Interviewer: The target is a bacterial IrrE N-terminal-like domain-containing protein: MNKALIYESAEKYIKRFGTRDPFAIADGLGIEVLFRNDFTNLKGLYRVIQRNRFIFLNNNLPEQVQTLVCAHELGHDTHHRNLADDSPFREYVLYSMNTRPEYEANLFAASLLLPDDKVHMYAREGYDVVQIAAMMNTDINLMLIKMGDMNSRGYSFNTAYTPRSDFLGR

The starting design is a 64-residue minibinder: MKGIKDLSPEDLKDFIAVVEVLIVRLLGKPDMDEEELERFVKENFGFDEEDAKEMAKEIVKARQ

Backbone model:
């Protein structure tokens, strides 16, 4: 999978819409975002039904988490819009996020929400991944994905020695 | 591997809520019968035959 295509698609939206705000981008793309008060476990869901594109979001989540989830679901619109899937229910409700499509959606979200220059600035100041995630008001898992992508693009973060797999509970 | 029978009550409730909103929003027919529901979830959510039948049954039950 070419990570550069995912990063570049996020940068294209930022340039096209003048914002990193996934809600504004979804609106600009004609994607209907439906906030639900009645979800217990579901955080979000992307579906295309009869040529209509929907993002469902759990309105009971903190606003910060809603933003992360919305960016994640936009990643599915951008890279996984295909409806010829044999088990979409099981992917979004029953199965964990350890498939390639879920990683790509998370990489899209990281690219959209976390500017390279800000992550690099904090890392140069000597902050570790936990601190940078806190300062940028984001999930540590998303930050680890971001730093891994930045390394593949020429940065030199020391993410290989953080216990990120065990630390993430995967 | 996992099917409708393996869903927690909370996950089942969340998924039913999604399906019901989509039925109303796309088709305007909130009272689809069990056979119509079975076809809808099979065609739009990729359920196999057994799961589609079970899901349709659970939706009808939840409406009562």
């Amino acid at each position: 999978m070419n990570k550069a295509l995912i990063y570049e698609s996020a940068e294209k939206y930022i340039k096209r819409f003048g914002t990193r705000d996934p809600f504004a981008i979804a609106d600009g793309l004609g994607i209907e975002v439906l906030f639900r008060n009645d979800f217990t476990n579901l955080k979000g869901l992307y579906r295309v039904i009869q040529r209509n594109r929907f993002i469902f979001l759990n309105n009971n989540l903190p606003e910060q988490v809603q933003t992360l989830v919305c960016a994640h679901e936009l990643g599915h619109d951008t890279h996984h819009r295909n409806l010829a899937d044999d088990s979409p229910f099981r992917e979004y409700v029953l199965y964990s996020m350890n498939t390639r499509p879920e990683y790509e959606a998370n990489l899209f979200a990281a690219s959209l929400l976390l500017p390279d220059d800000k992550v690099h600035m904090y890392a140069r100041e000597g902050y570790d991944v936990v601190q940078i995630a806190a300062m940028m008001n984001t999930d540590i898992n998303l930050m680890l994905i971001k730093m891994g992508d930045m390394n593949s693009r020429g940065y030199s973060f020391n993410t290989a020695y953080t216990p990120r797999s065990d630390f993430l509970g995967r | 591997m996992k099917g409708i029978k393996d869903l927690s009550p909370e996950d089942l409730k969340d998924f039913i809520a999604v399906v019901e909103v989509l039925i109303v929003r796309l088709l305007g027919k909130p009272d689809m019968d069990e056979e119509e529901l079975e076809r809808f979830v099979k065609e739009n959510f990729g359920f196999d035959e057994e799961d589609a039948k079970e899901m349709a049954k659970e939706i009808v039950k939840a409406r009562q």

How does it sit?

Designer: Its first helix lies along the target's strands and the loop around target F39. Its second helix reaches target R47 and I49, and its N-terminal loop lies by target F89. These structures and every effect on binding come from computation, not experiment.

Interviewer: The first candidate is A17I. Binder A17, in the first helix, rests against target F39.

Designer: Predicted binding is greatly improved, and this becomes the parent. I17 keeps F39 and also reaches target D38, probably filling space that alanine leaves empty.

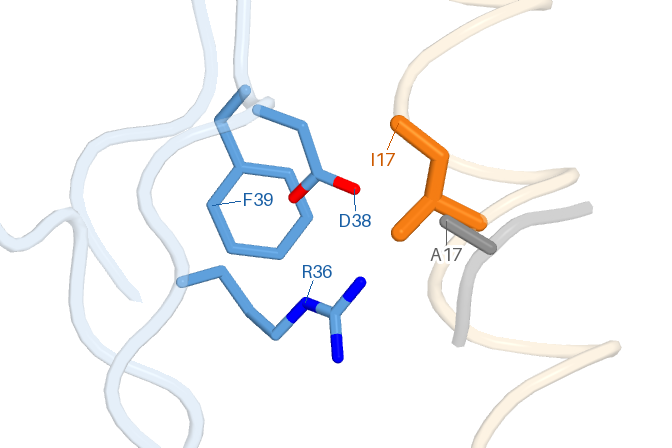
A17I beside target R36, D38 and F39, with the old side chain gray, the new one orange and target residues blue, as in all close-ups. Throughout, dashed lines are the polar contacts of just the one model drawn; the text counts only contacts that most of the models share.

Interviewer: What about R25V? Further along that helix, R25 forms a salt bridge with target E32.

Designer: It is predicted to be very damaging. Valine only grazes target E32 and F54, and likely lacks both the reach and the charge this spot needs.

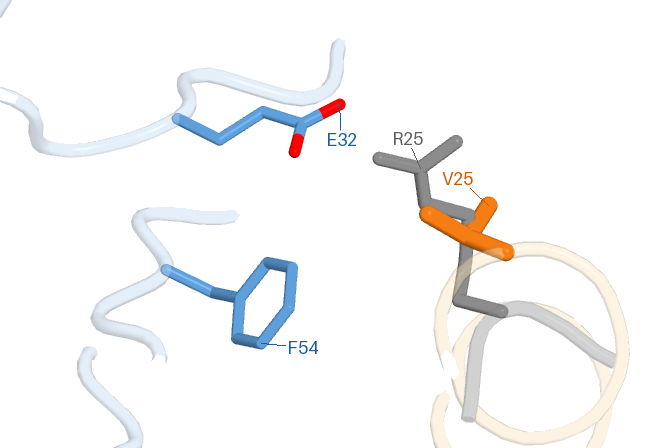
R25V with target E32 and F54.

Interviewer: K13N+V18Y? K13 brushes target T40, while V18 nestles against target F39, L45 and F56.

Designer: Predicted binding is sharply reduced, and the binder cannot be placed reliably. Tyrosine may be too large for that hydrophobic patch, though the two edits aren't separated.

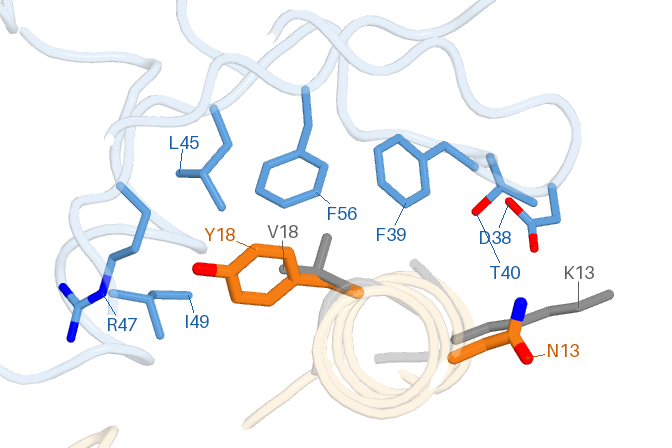
K13N+V18Y with target F39, T40, L45 and F56.

Interviewer: S8H+F45Y? Loop residue S8 skims target N41. F45, in the second helix, lies against target R47 and I49 and makes a backbone hydrogen bond to R47.

Designer: The pair is predicted to impair binding severely, leaving the arrangement uncertain. The added hydroxyl might fit poorly in a nonpolar contact, but histidine could also be responsible.

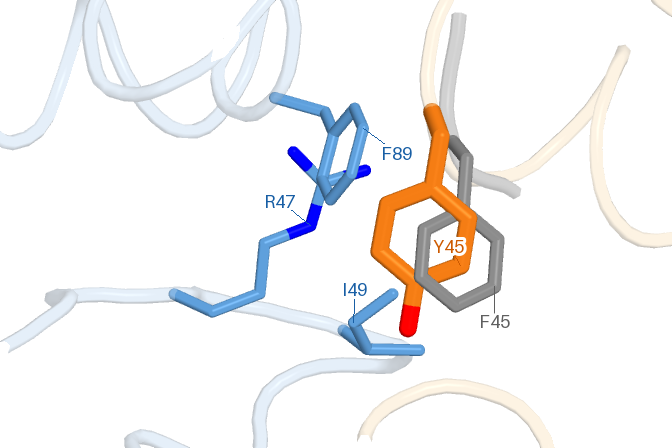
F45Y overlaid on the parent's pose, with target R47, I49 and F89.

Interviewer: V21T? That first-helix valine touches target R36 and F56.

Designer: Predicted binding is essentially unchanged, so the parent stays. Threonine keeps F56 and hydrogen-bonds to R36, which binder I17 now touches too. A similar shape with one polar group seems an even trade.

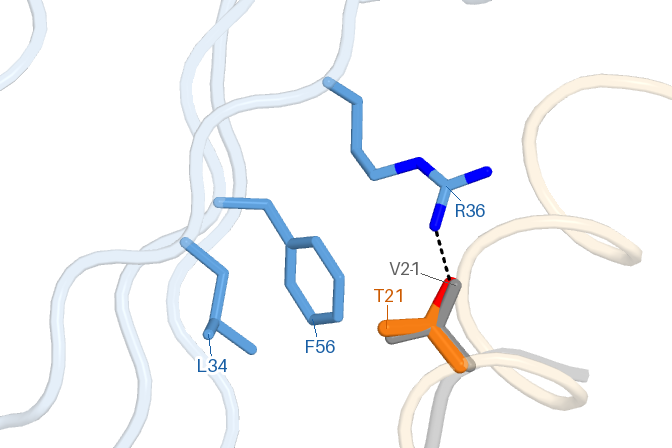
V21T with target L34, R36 and F56.

Interviewer: F15S+L22I+R25Q? F15 contacts target F89, L22 sits on target I49, F54 and F56, and R25 pairs with target E32.

Designer: This is predicted to be highly damaging, and no dependable complex emerges. It removes an aromatic ring, reshapes a hydrophobic contact and drops a charge, any of which could matter.

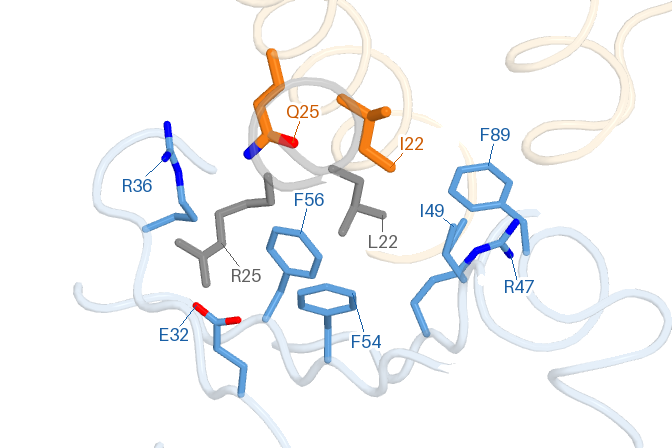
L22I and R25Q overlaid on the parent's pose, with target E32, I49, F54 and F56.

Interviewer: D14Y? From the first helix, D14 touches target F39, T40 and L42, and hydrogen-bonds to the backbone of T40, N41 and L42.

Designer: Predicted binding is much reduced, with the binder's position unresolved. A compact carboxylate can accept hydrogen bonds from several backbone amides at once, which a bulky tyrosine presumably cannot reproduce.

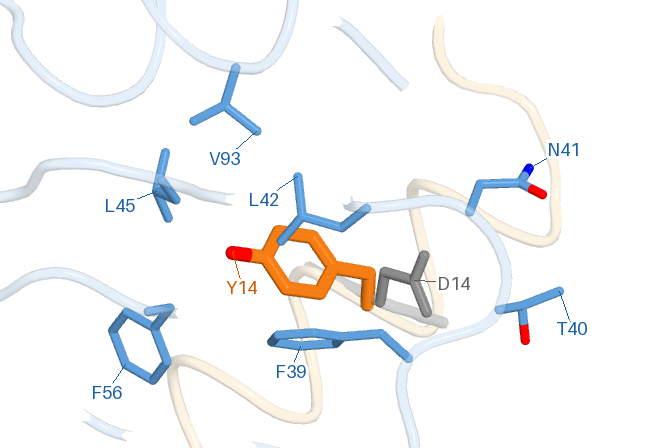
D14Y overlaid on the parent's pose, with target F39, T40, N41 and L42.

Interviewer: K2I+G3S? In the parent, neither N-terminal residue holds a lasting contact with the target.

Designer: The pair is predicted to be advantageous and joins A17I in the parent. I2 settles against target F89 and V93, while S3 just brushes F89. Added hydrophobic contact is a plausible reason, although serine may also stiffen the loop.

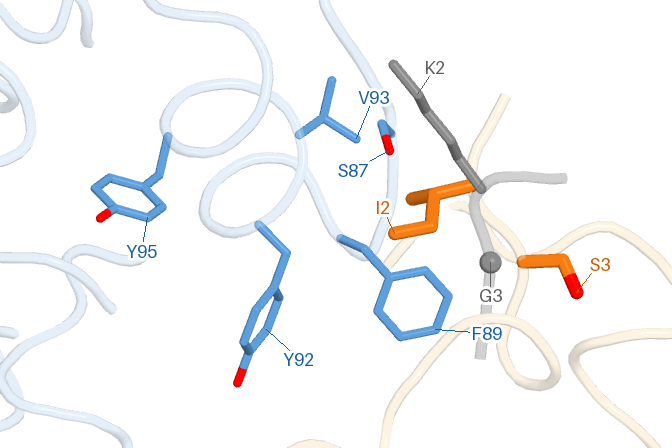
K2I+G3S with target F89, Y92 and V93.

Interviewer: D14N+L27Y+F45Y? D14 grips the backbone of target T40 through L42, L27 grazes target Q50, and F45 leans on target R47 and I49.

Designer: Predicted binding is heavily reduced, and the placement is unreliable. Asparagine would lose aspartate's charge and one accepting oxygen, but F45Y also appeared in an earlier losing candidate, so the cause is open.

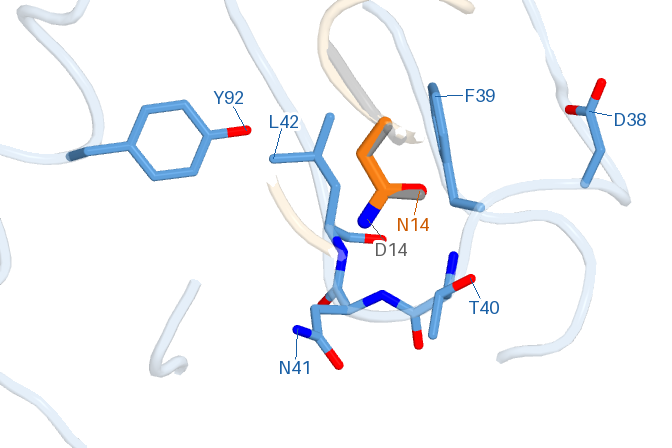
D14N overlaid on the parent's pose, with target F39, T40, N41 and L42.

Interviewer: I4V? I4, in the N-terminal loop, touches target F89.

Designer: It is predicted to be tolerated, without a gain, and isn't kept. Valine still reaches F89, so the extra methyl group seems dispensable.

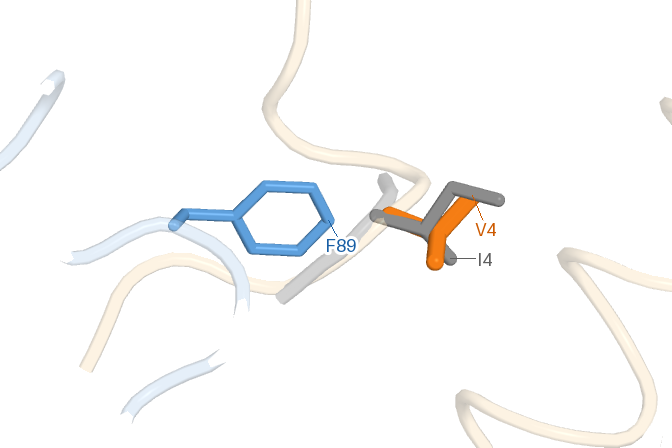
I4V with target F89.

Interviewer: And R25V on the present parent? Here R25 lies against target E32 and F54, with its salt bridge to E32.

Designer: Again, it is predicted to impair binding greatly. Valine makes no lasting contact, and an added hydrogen bond from binder D14 to target T40 doesn't compensate. The repeat supports a need for arginine's length and charge.

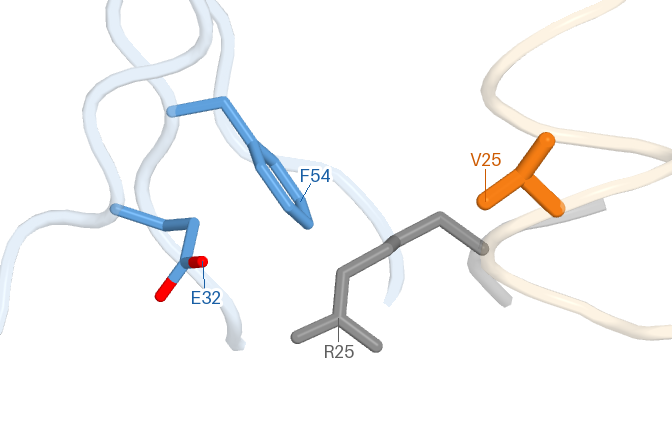
R25V with target E32 and F54.

Interviewer: I4Y+L22F+N44R? I4 touches target F89 and L22 the target's I49, F54 and F56. N44, in the second helix, contacts target I49 and hydrogen-bonds to Q50.

Designer: Predicted binding is drastically reduced, with no trustworthy fit. All three side chains grow, so crowding is plausible, but I can't say where.

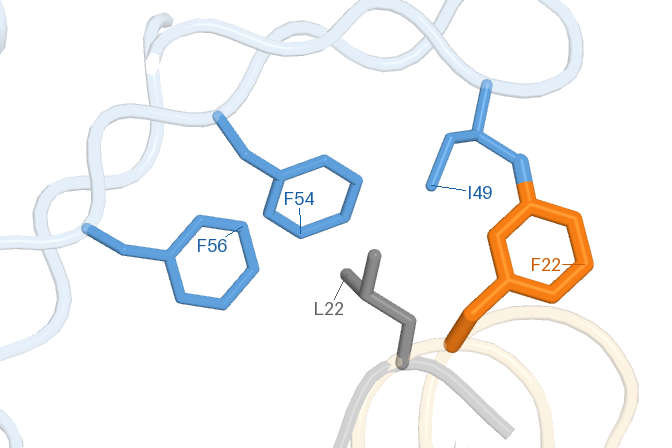
L22F with target I49, F54 and F56.

Interviewer: M1L+N44L? M1 skims target S87, and N44 has those contacts with target I49 and Q50.

Designer: Together they are predicted to be damaging. L1 finds no stable partner, and L44 touches I49 and Q50 without the hydrogen bond. Binder V21 loses target R36, though binder D11 gains a salt bridge to target R170 and binder L22 reaches target R47. The missing hydrogen bond may contribute.

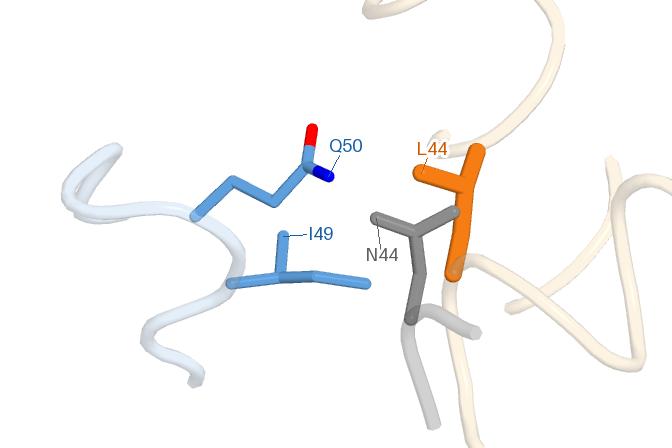
N44L with target I49 and Q50.

Interviewer: L7M+N44H? Loop residue L7 rests on target F89 and Y92, and N44 again meets target I49 and Q50.

Designer: Predicted binding is reduced. M7 keeps only Y92, H44 keeps only the Q50 hydrogen bond, and binder F45 loses target R47. Those losses apparently outweigh new contacts from binder D11, L22 and D51 to target R170, R47 and F89, respectively.

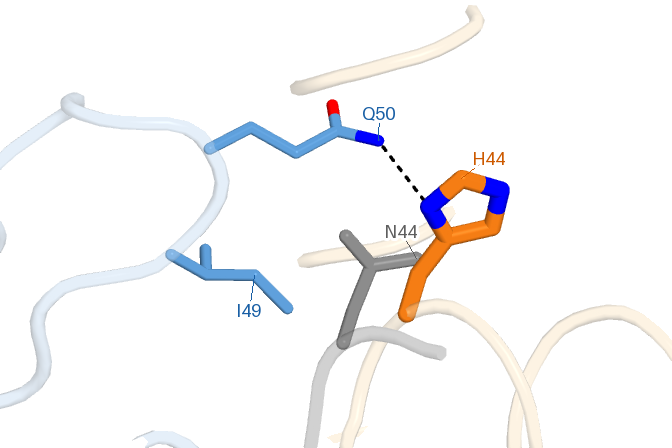
N44H with target I49 and Q50.

Interviewer: L7A+V18K+V21A? L7 touches target F89 and Y92, V18 target F39, L45 and F56, and V21 target R36 and F56.

Designer: The combination is predicted to be severely damaging, and its docking is uncertain. Two hydrophobic side chains shrink while a charge enters a nonpolar patch, and all three changes could cost something.

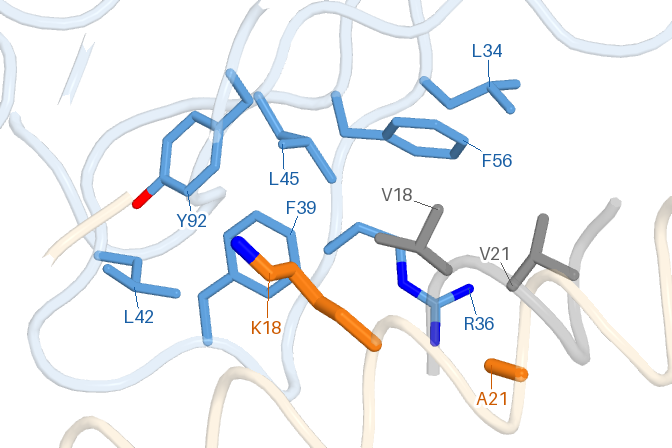
V18K and V21A with target R36, F39, L45 and F56.

Interviewer: D11I? Early in the first helix, D11 hydrogen-bonds to target N41 and touches Y92.

Designer: Predicted binding is strongly reduced. Isoleucine touches both but cannot make the hydrogen bond, and binder F45 loses target R47. Nor could it pair with target R170, so this site probably wants a polar, acidic group.

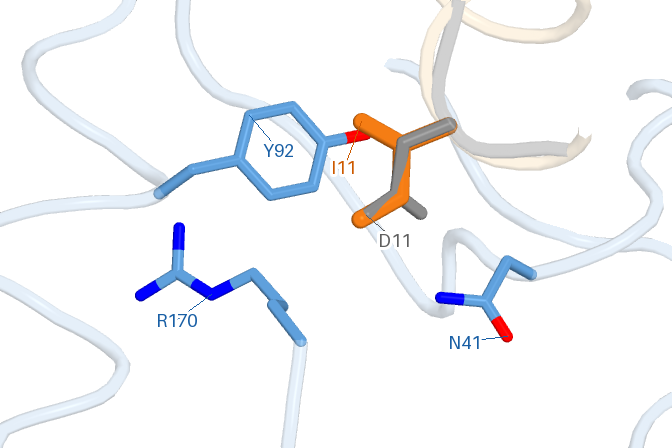
D11I with target N41, Y92 and R170.

Interviewer: K13A? In this parent, K13 hydrogen-bonds to target T40 and the backbone of D38.

Designer: Predicted binding is about the same, and the edit isn't kept. Alanine loses those contacts, while binder D11 gains the salt bridge to target R170. Either that compensates, or the flexible lysine contributes little.

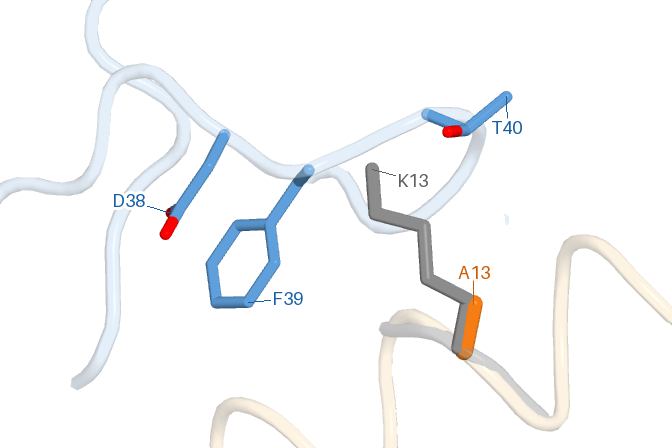
K13A with target D38, F39 and T40.

Interviewer: I4V+V21T+L27Y? I4 touches target F89, V21 touches target R36 and F56, and L27, at the end of the first helix, grazes target Q50.

Designer: This is predicted to improve binding and becomes the parent. V4 keeps F89, T21 keeps F56 and hydrogen-bonds to R36, and Y27 hydrogen-bonds to Q50. Binder I17 gains R36, while binder L26 loses target I49, N52 and F54. Since I4V and V21T were each neutral alone, Y27 is a likely contributor, but no candidate isolates it.

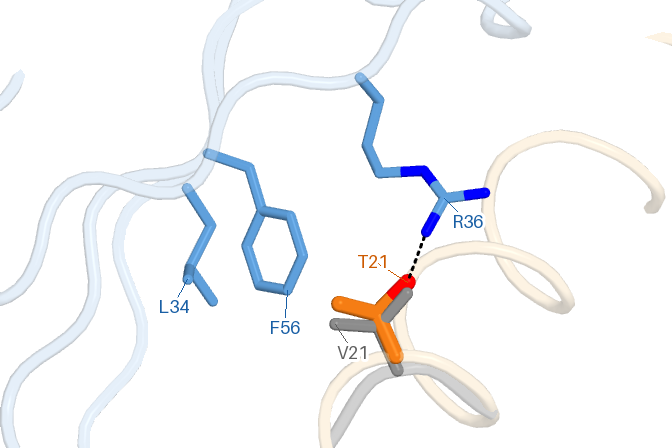
V21T with target L34, R36 and F56.

Interviewer: Which design is best overall?

Designer: That one, carrying K2I+G3S+I4V+A17I+V21T+L27Y: MISVKDLSPEDLKDFIIVVETLIVRLYGKPDMDEEELERFVKENFGFDEEDAKEMAKEIVKARQ

Its predicted binding is greatly improved over the start, and its interface is modelled with confidence.

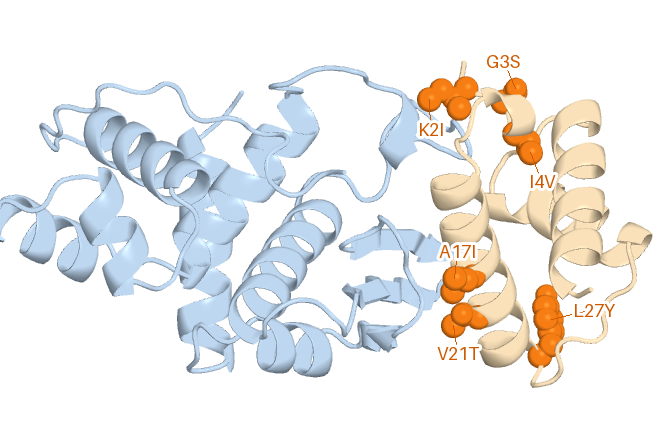
The final complex, with the target pale blue, the binder pale orange and side chains that differ from the start as orange spheres.

Interviewer: So what does this target want from a binder?

Designer: The predictions favor a helix with hydrophobic side chains held between polar anchors. The clearest evidence supports binder D14 against the backbone of target T40 through L42, D11 by target N41 and R170, R25 by target E32, and isoleucine over alanine at 17, against target F39.

Evidence from combined edits favors keeping binder V18 and L22 on the surface around target F56, and N44 and F45 by target I49. It also favors hydrophobic residues at 2, 7 and 15 around target F89, and perhaps tyrosine at 27 for target Q50. There is latitude elsewhere: isoleucine or valine at 4, lysine or alanine at 13, and valine or threonine at 21.

The predictions argue against trading the polar anchors for hydrophobic residues and, less certainly, against adding bulk or charge at 18 or replacing N44 or F45.